# Shaping a minibinder against L-dopachrome isomerase

The target is L-dopachrome isomerase from a protostome, or possibly one domain of it.

Target sequence: MPTFVVNTNLPKDKIPPDFLQQTSAFLAKQLEKPEFYVVVRVNPDQMMITAGTNEPCAIVELHNITDGAKNKENAEAITNFIESTLAIPKSRFYVIFTNLRREDIAFQGKTFA

Starting 93-residue minibinder: SKDEEDRARAEELLDEFLNHPKLSAAFMKILLRYMIRSGIYTKEEVAELKRLLAEVKAKGRVSPSVKRQVSRLGKKAAKEDPEGALKVMLDVM

Structure prediction before any mutation:
């Protein structure tokens, strides 16, 4: 169950109105998962600073049950997606991968273990 | 028992998948690939799953017949290998 979070200092009105739908579809395709199980959250208007300035920036997180073997490939795809959809330069955000163990996530009251 | 719980959970997740109002050819192809790659199906069952995958690819839609056959194969696996069948569904998620 991939969970994707974007924290950004972009104001809400700079987030494309269909950003959640675009990102959900992108991740389902990129990760080869049914979109049923994809979760996307964006937090605009955050108090953030990167490289000593508060120009547009982000923290991007992907939480997934994986061994991380695809992280290099997914980093390129996710970085390009974020830059193209949010107009945040690649140098102004990090992509954090959390490779979840099955015991670290639950659905309908049960872990994936 | 653990086996009864795993079987019930595997069947529940499979039914939720197959009855999802937004089920598409794309999502069915994904499930079929996970089932084929799982290693819990016999050689004959893998051949059957591959035929179903080919039909979904060719037609671009999920027929009621494909849904019934996926349901049958998935539930048979849940009965014979509850832990393995549950793992297939959790891996899809």
């Amino acid at each position: 169950m991939p969970t994707f979070v974007v924290n950004t200092n972009l104001p809400k009105d700079k987030i494309p109105p269909d950003f959640l739908q675009q990102t959900s579809a992108f991740l389902a395709k990129q990760l080869e998962k049914p979109e049923f199980y994809v979760v996307v959250r964006v937090n605009p208007d955050q108090m953030m600073i990167t490289a000593g300035t508060n120009e547009p920036c982000a923290i991007v997180e992907l939480h997934n049950i994986t061994d991380g073997a695809k992280n290099k490939e997914n980093a390129e795809a996710i970085t390009n997606f974020i830059e193209s959809t949010l107009a945040i330069p690649k140098s102004r955000f990090y992509v954090i991968f959390t490779n979840l163990r099955r015991e670290d996530i639950a659905f309908q009251g049960k872990t994936f273990a | 028992s653990k086996d009864e719980e795993d079987r019930a959970r595997a069947e529940e997740l499979l039914d939720e998948f197959l009855n999802h109002p937004k089920l598409s050819a794309a999502f069915m192809k994904i499930l079929l690939r996970y089932m084929i790659r799982s290693g819990i199906y016999t050689k004959e069952e893998v051949a059957e799953l591959k035929r179903l995958l080919a039909e979904v690819k060719a037609k671009g839609r999920v027929s009621p017949s494909v849904k019934r056959q996926v349901s049958r194969l998935g539930k048979k696996a849940a009965k014979e290998d509850p832990e393995g069948a549950l793992k297939v569904m959790l891996d899809v998620m």

The target site combines hydrophobic rings (Pro34, Phe36, Tyr37, Phe107, Phe112) with N-terminal Met1 and polar or charged residues (Glu32, Lys33, Glu35, Arg102, Gln108, Lys110). All structures and effects on binding are computer predictions, not measurements. Mutations are always in the binder, and each trial is compared with the current lead, initially the starting design.

## The aromatic patch and its rim

Problem: What do R9Y, L23F, I30T and D91G do together?

Solution: They rank far worse, with no reliable binding pose. In the current lead, helix 1's Arg9 hydrogen-bonds to target Phe107 and Gln108, Leu23 and Ile30 supply packing, and Asp91 pairs with target Arg102. Disturbing them all may be too much.

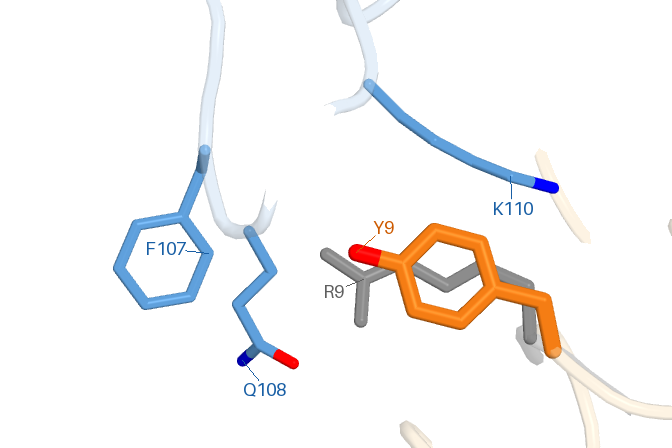
R9Y near target Phe107, Gln108 and Lys110, with the old side chain gray, the new orange and target residues blue. In every panel, a dashed line is a polar contact in that particular model; the discussion ignores those that don't recur across predictions.

Problem: How do E16R and M93E fare?

Solution: They underperform badly in silico, leaving the pose uncertain. Binder Glu16 normally hydrogen-bonds to target Gln108, while C-terminal Met93 nestles against target Tyr37, Phe107 and Phe112. A charged glutamate probably suits those rings poorly.

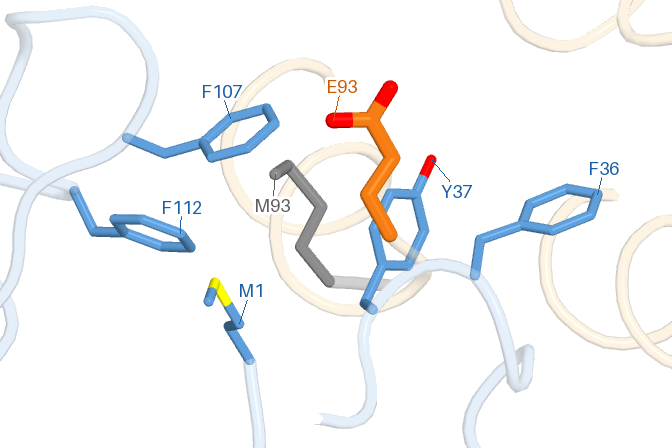
M93E, overlaid on the earlier pose, near target Met1, Tyr37, Phe107 and Phe112.

Problem: What follows from E16Y, F27M, K87R and V92A?

Solution: The set is computed to be strongly unfavorable, and no dependable pose emerges. Binder Phe27 and Val92 both rest on target Pro34, so thinner cover of that ring is one possible cause.

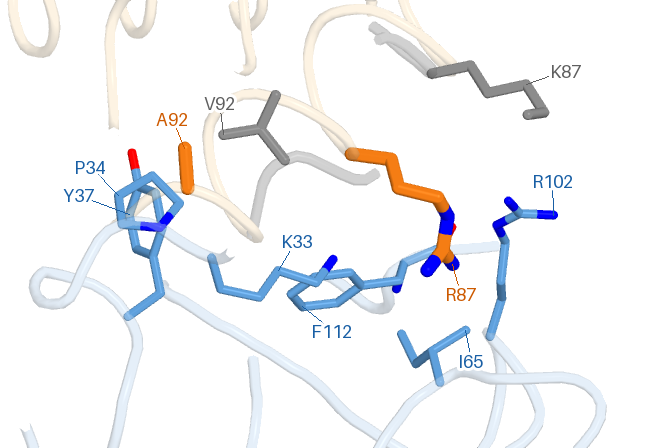
K87R and V92A, overlaid on the earlier pose, near target Pro34 and Arg102.

Problem: Where do R9S and L90M place?

Solution: They rank worse, without a trustworthy pose. Serine is probably too short for Arg9's contacts with target Gln108 and Lys110, while flexible methionine replaces the helix 5 leucine lying against target Phe112.

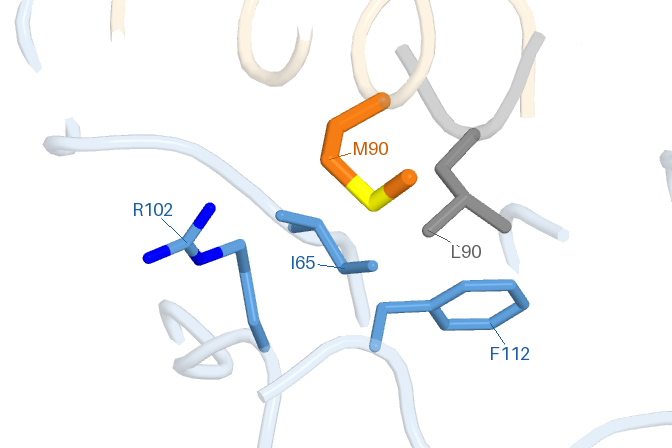
L90M near target Ile65, Arg102 and Phe112.

Problem: What about K22Y with I30F?

Solution: The pair ranks far worse and cannot be placed confidently. Binder Lys22 only grazes target Phe36, but Ile30, on helix 2, fits against target Glu32, Lys33 and Pro34, where a ring may be too bulky.

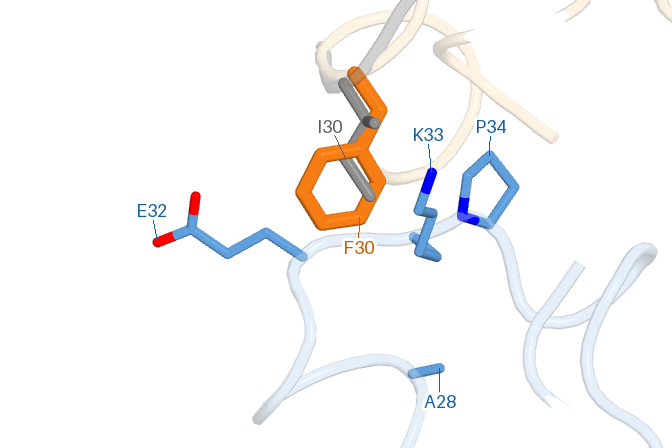
I30F near target Glu32, Lys33 and Pro34.

Problem: How does a trial of R9K, F27G, L90H and M93F turn out?

Solution: It underperforms heavily in silico, with an unresolved pose. Glycine removes the side chain covering target Pro34 and Phe36 and may loosen helix 2. Both binder residues touching target Phe112 also change, so blame cannot be assigned.

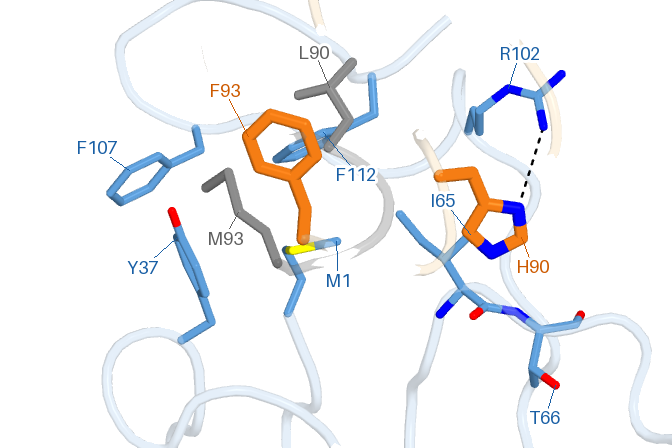
M93F and L90H near target Tyr37, Arg102, Phe107 and Phe112.

Problem: What is the effect of F17E, F27Q, K87D and M93L?

Solution: It is computed to be very unfavorable, with no clear pose. Binder Phe17, on helix 1, lies against target Pro34, Phe36 and Tyr37, where burying a carboxylate would likely be costly.

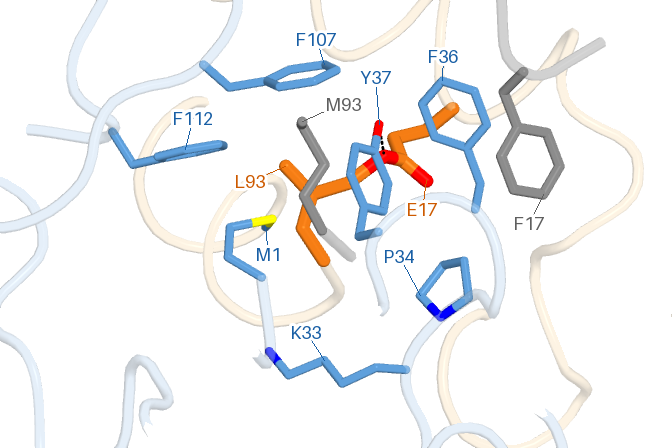
M93L and F17E near target Pro34, Phe36, Tyr37 and Phe107.

Problem: How do F17L and L23Q compare with the current lead?

Solution: They rank far worse, and the binder's placement is doubtful. Both original residues touch target Phe36. A smaller side chain at 17 and a polar one at loop position 23 plausibly leave it poorly covered.

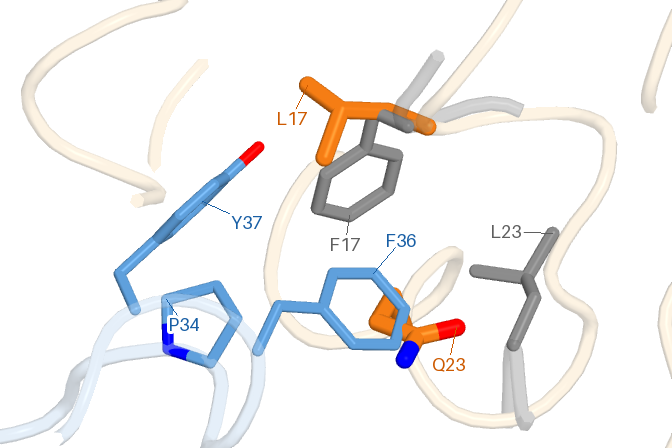
L23Q and F17L, overlaid on the earlier pose, near target Pro34, Phe36 and Tyr37.

## The binder's C-terminal end and helix 2

Problem: What happens with L23F and D91A?

Solution: The ranking is essentially unchanged, and the current lead stays. Binder Phe23 loses steady contact with target Phe36. Ala91 gives up the salt bridge to target Arg102 but keeps its backbone hydrogen bond to target Lys33, suggesting that neither lost contact is essential.

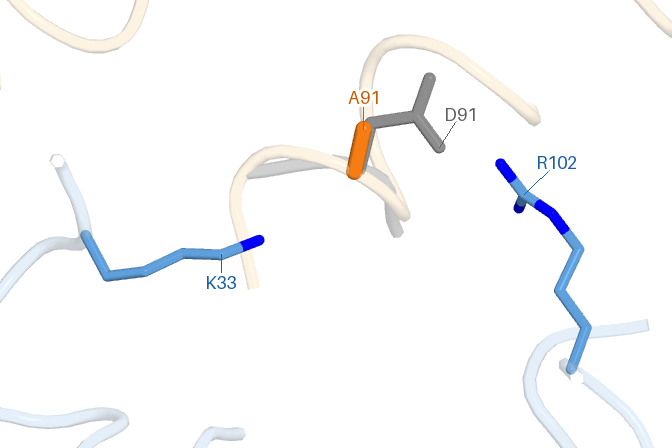
D91A near target Lys33 and Arg102.

Problem: What do F17W and M93V bring?

Solution: They underperform in silico and yield no reliable pose. Both original residues meet target Tyr37. Tryptophan may crowd it, or short, branched valine may lack methionine's reach among the target's rings.

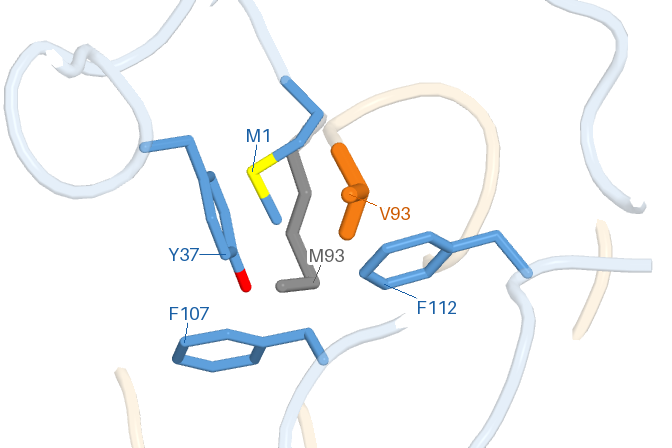
M93V near target Met1, Tyr37, Phe107 and Phe112.

Problem: Where does F27Y with K87Q land?

Solution: It is computed to be roughly neutral and is not kept. Binder Gln87 replaces a like-charge approach to target Arg102 with a hydrogen bond, though binder Lys2 now nears that arginine. Binder Tyr27 makes no lasting contact, so gains and losses may cancel.

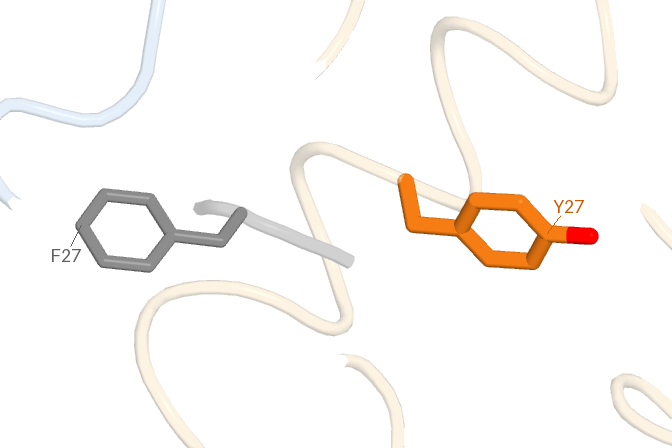
F27Y, with the old binder overlaid on the new pose and no target residue near enough to draw.

Problem: How do F27D and I30V fare?

Solution: They rank far better, and this design becomes the current lead. Binder Asp27 still touches target Pro34 and Phe36 and adds a hydrogen bond to the backbone of target Glu35. The smaller Val30 retains isoleucine's contacts. Aspartate readily accepts hydrogen bonds from backbone amides at the start of a helix, which may explain the gain, although neither mutation is tested alone.

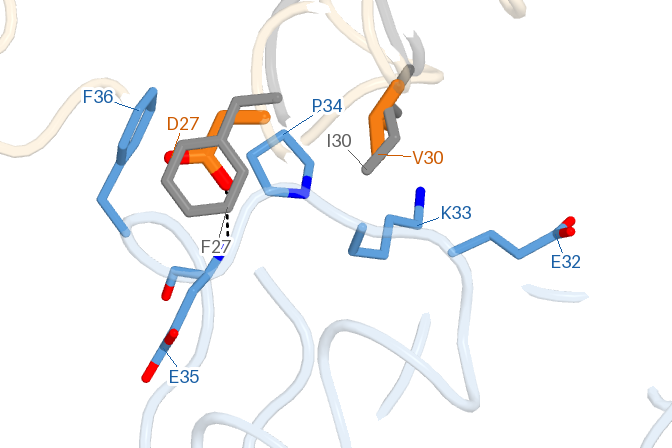
F27D and I30V near target Glu32 through Phe36.

Problem: What comes of K22Y and D91E?

Solution: They are computed to be unfavorable. Binder Tyr22 merely brushes target Phe36, and Glu91 loses the salt bridge to target Arg102, a loss tolerated earlier with alanine. Perhaps more important, binder Arg9 and Glu16 lose their hydrogen bonds to the target's Phe107–Gln108 loop. A new salt bridge from binder Arg37 to target Glu32 does not appear to compensate.

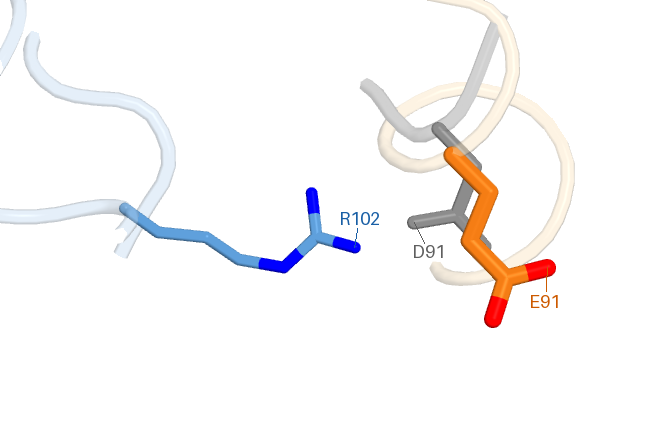
D91E near target Arg102.

## Helix 1 and the target's Gln108 loop

Problem: What results from R9L, L23R, R37N and L90F?

Solution: The design underperforms markedly in silico. Binder Leu9 still meets target Lys110, but its side chain cannot hydrogen-bond to the loop. Binder Arg23 and Asn37 make no steady contact, while Phe90 stays on target Phe112. The losses apparently outweigh new contacts, including a salt bridge from binder Glu5 to target Lys110.

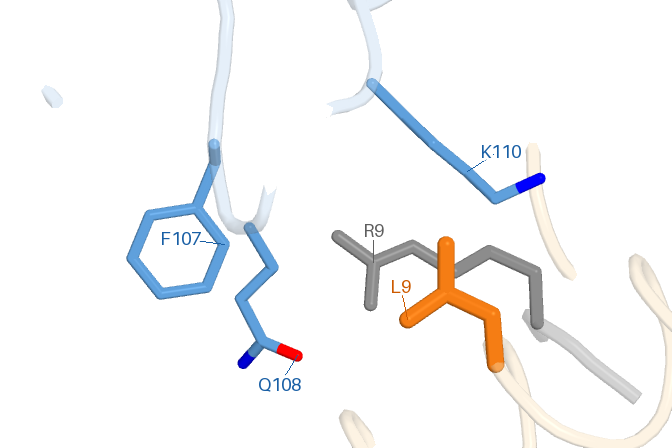
R9L near target Phe107, Gln108 and Lys110.

Problem: How does R9W with D81N compare?

Solution: It ranks about level and is not carried forward. Binder Trp9 keeps the hydrogen bond to target Gln108 and the packing on Lys110, but loses the bond to Phe107's backbone. Binder Leu13 now touches that phenylalanine, perhaps compensating. Loop position 81 has no steady contact either way.

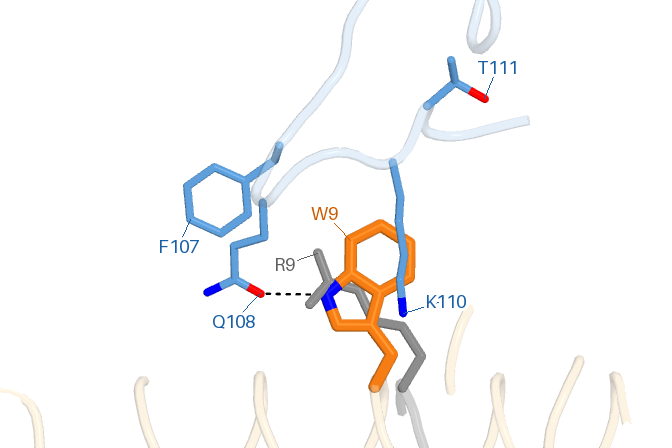
R9W near target Phe107, Gln108, Lys110 and Thr111.

Problem: And R9W with L31M, K59E and A77K?

Solution: This set outperforms the current lead in silico and replaces it. Binder Trp9 and Leu13 behave as in the previous trial, so the difference probably involves the accompanying mutations. Binder Met31 skims target Tyr37, while Glu59 and Lys77, on helices 3 and 4, have no steady target contact. Binder Asp27 gains a hydrogen bond to target Phe36's backbone, though some nearby packing is lost. The contacts do not single out a responsible mutation.

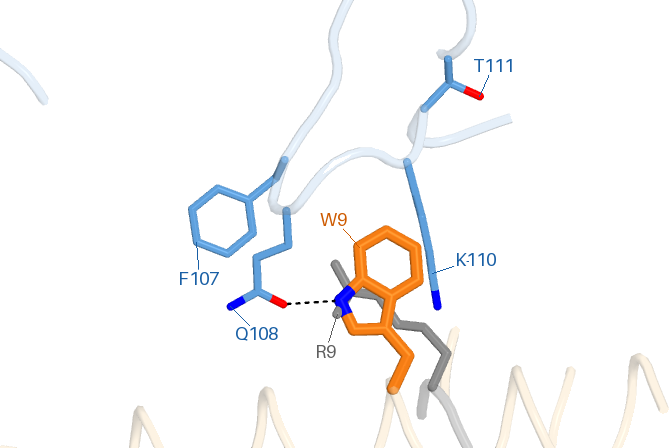
R9W beside target Phe107, Gln108, Lys110 and Thr111.

## Helix 5 and the surface around target Phe112

Problem: What do F17A, V30W, L90D and D91N do?

Solution: They rank far worse. Binder Ala17 and Trp30 both lose contact with target Pro34, and helix 1 loses its hydrogen bonds to target Gln108. Binder Asp90 takes over position 91's salt bridge to target Arg102, but puts charge against target Phe112. Poorer hydrophobic packing is a likely contributor.

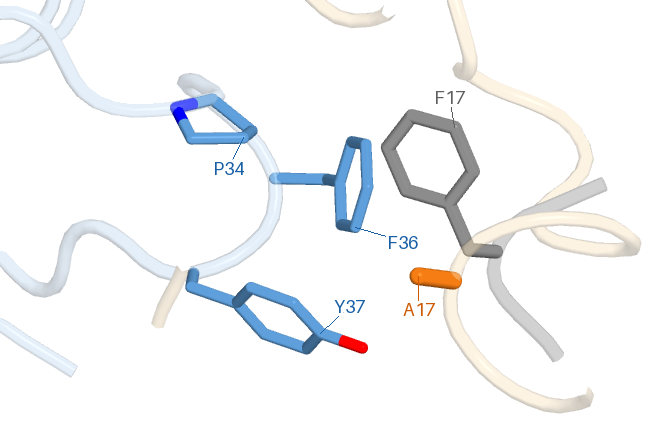
F17A near target Pro34, Phe36 and Tyr37.

Problem: How do Y34D and L90I turn out?

Solution: They are computed to be unfavorable. Binder Tyr34, on helix 2, hydrogen-bonds to target Glu32's backbone, and the shorter aspartate does not. Binder Ile90 keeps target Phe112 and adds contact with Arg102, but binder Asp27 loses its bond to target Phe36. The missing hydrogen bonds may outweigh the added packing.

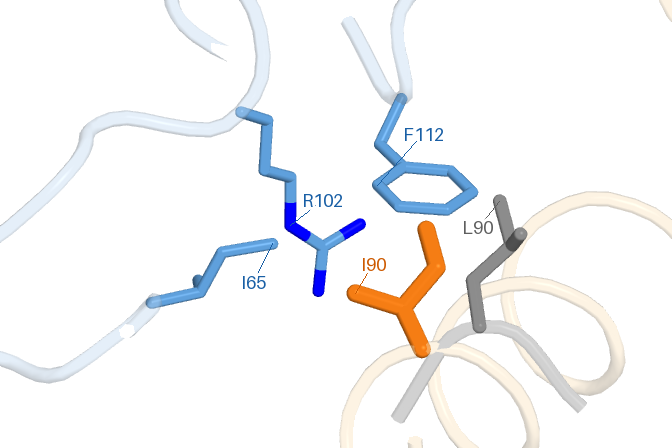
L90I near target Ile65, Arg102 and Phe112.

Problem: What about W9Q with L90I?

Solution: The pair underperforms in silico. Binder Gln9 trades target Gln108 and Lys110 for a hydrogen bond to Thr111's backbone. Binder Ile90 touches target Ile65, Arg102 and Phe112, yet binder Asp27 again loses its bond to target Phe36, hinting that isoleucine shifts how the binder sits.

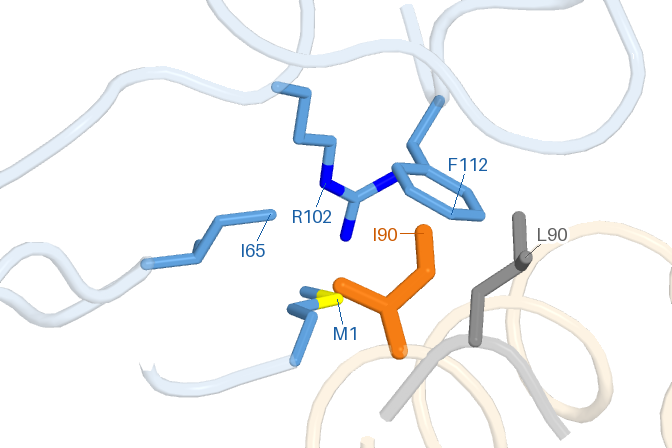
L90I near target Met1, Ile65, Arg102 and Phe112.

## The whole interface

The best design overall carries F27D and I30V, followed by R9W, L31M, K59E and A77K. It ranks far better than the start, and its interface is predicted with confidence.

Final sequence: SKDEEDRAWAEELLDEFLNHPKLSAADMKVMLRYMIRSGIYTKEEVAELKRLLAEVKAEGRVSPSVKRQVSRLGKKKAKEDPEGALKVMLDVM

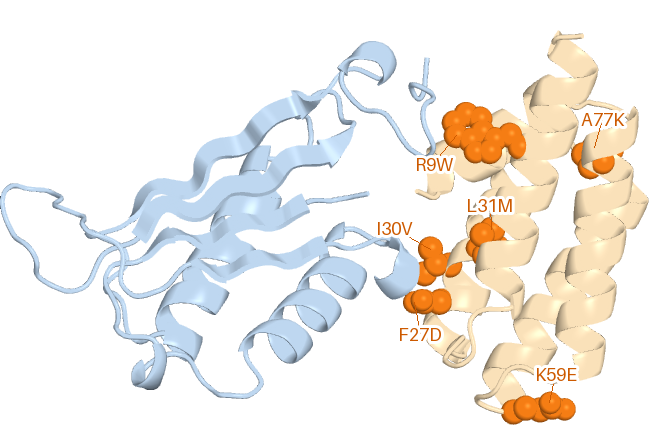
The final complex, with the target pale blue, the binder pale orange and side chains that differ from the start as orange spheres.

The predictions favor hydrophobic cover for the target's rings: binder Phe17 on Pro34, Phe36 and Tyr37; binder Met93 on Tyr37, Phe107 and Phe112; binder Leu90 on Phe112; and compact valines at binder positions 30 and 92 on Pro34. Around this core they favor hydrogen bonds: binder Asp27 to the backbone of target Glu35 and Phe36, binder Tyr34 to that of target Glu32, and binder Glu16 plus a large donor at position 9, tryptophan or arginine, to target Gln108. The salt bridge from binder Asp91 appears dispensable.

They disfavor designs that replace binder Phe17, Leu90 or Met93, put an aromatic ring at position 30, or shorten position 9. Because every trial combines mutations, these preferences remain inferences.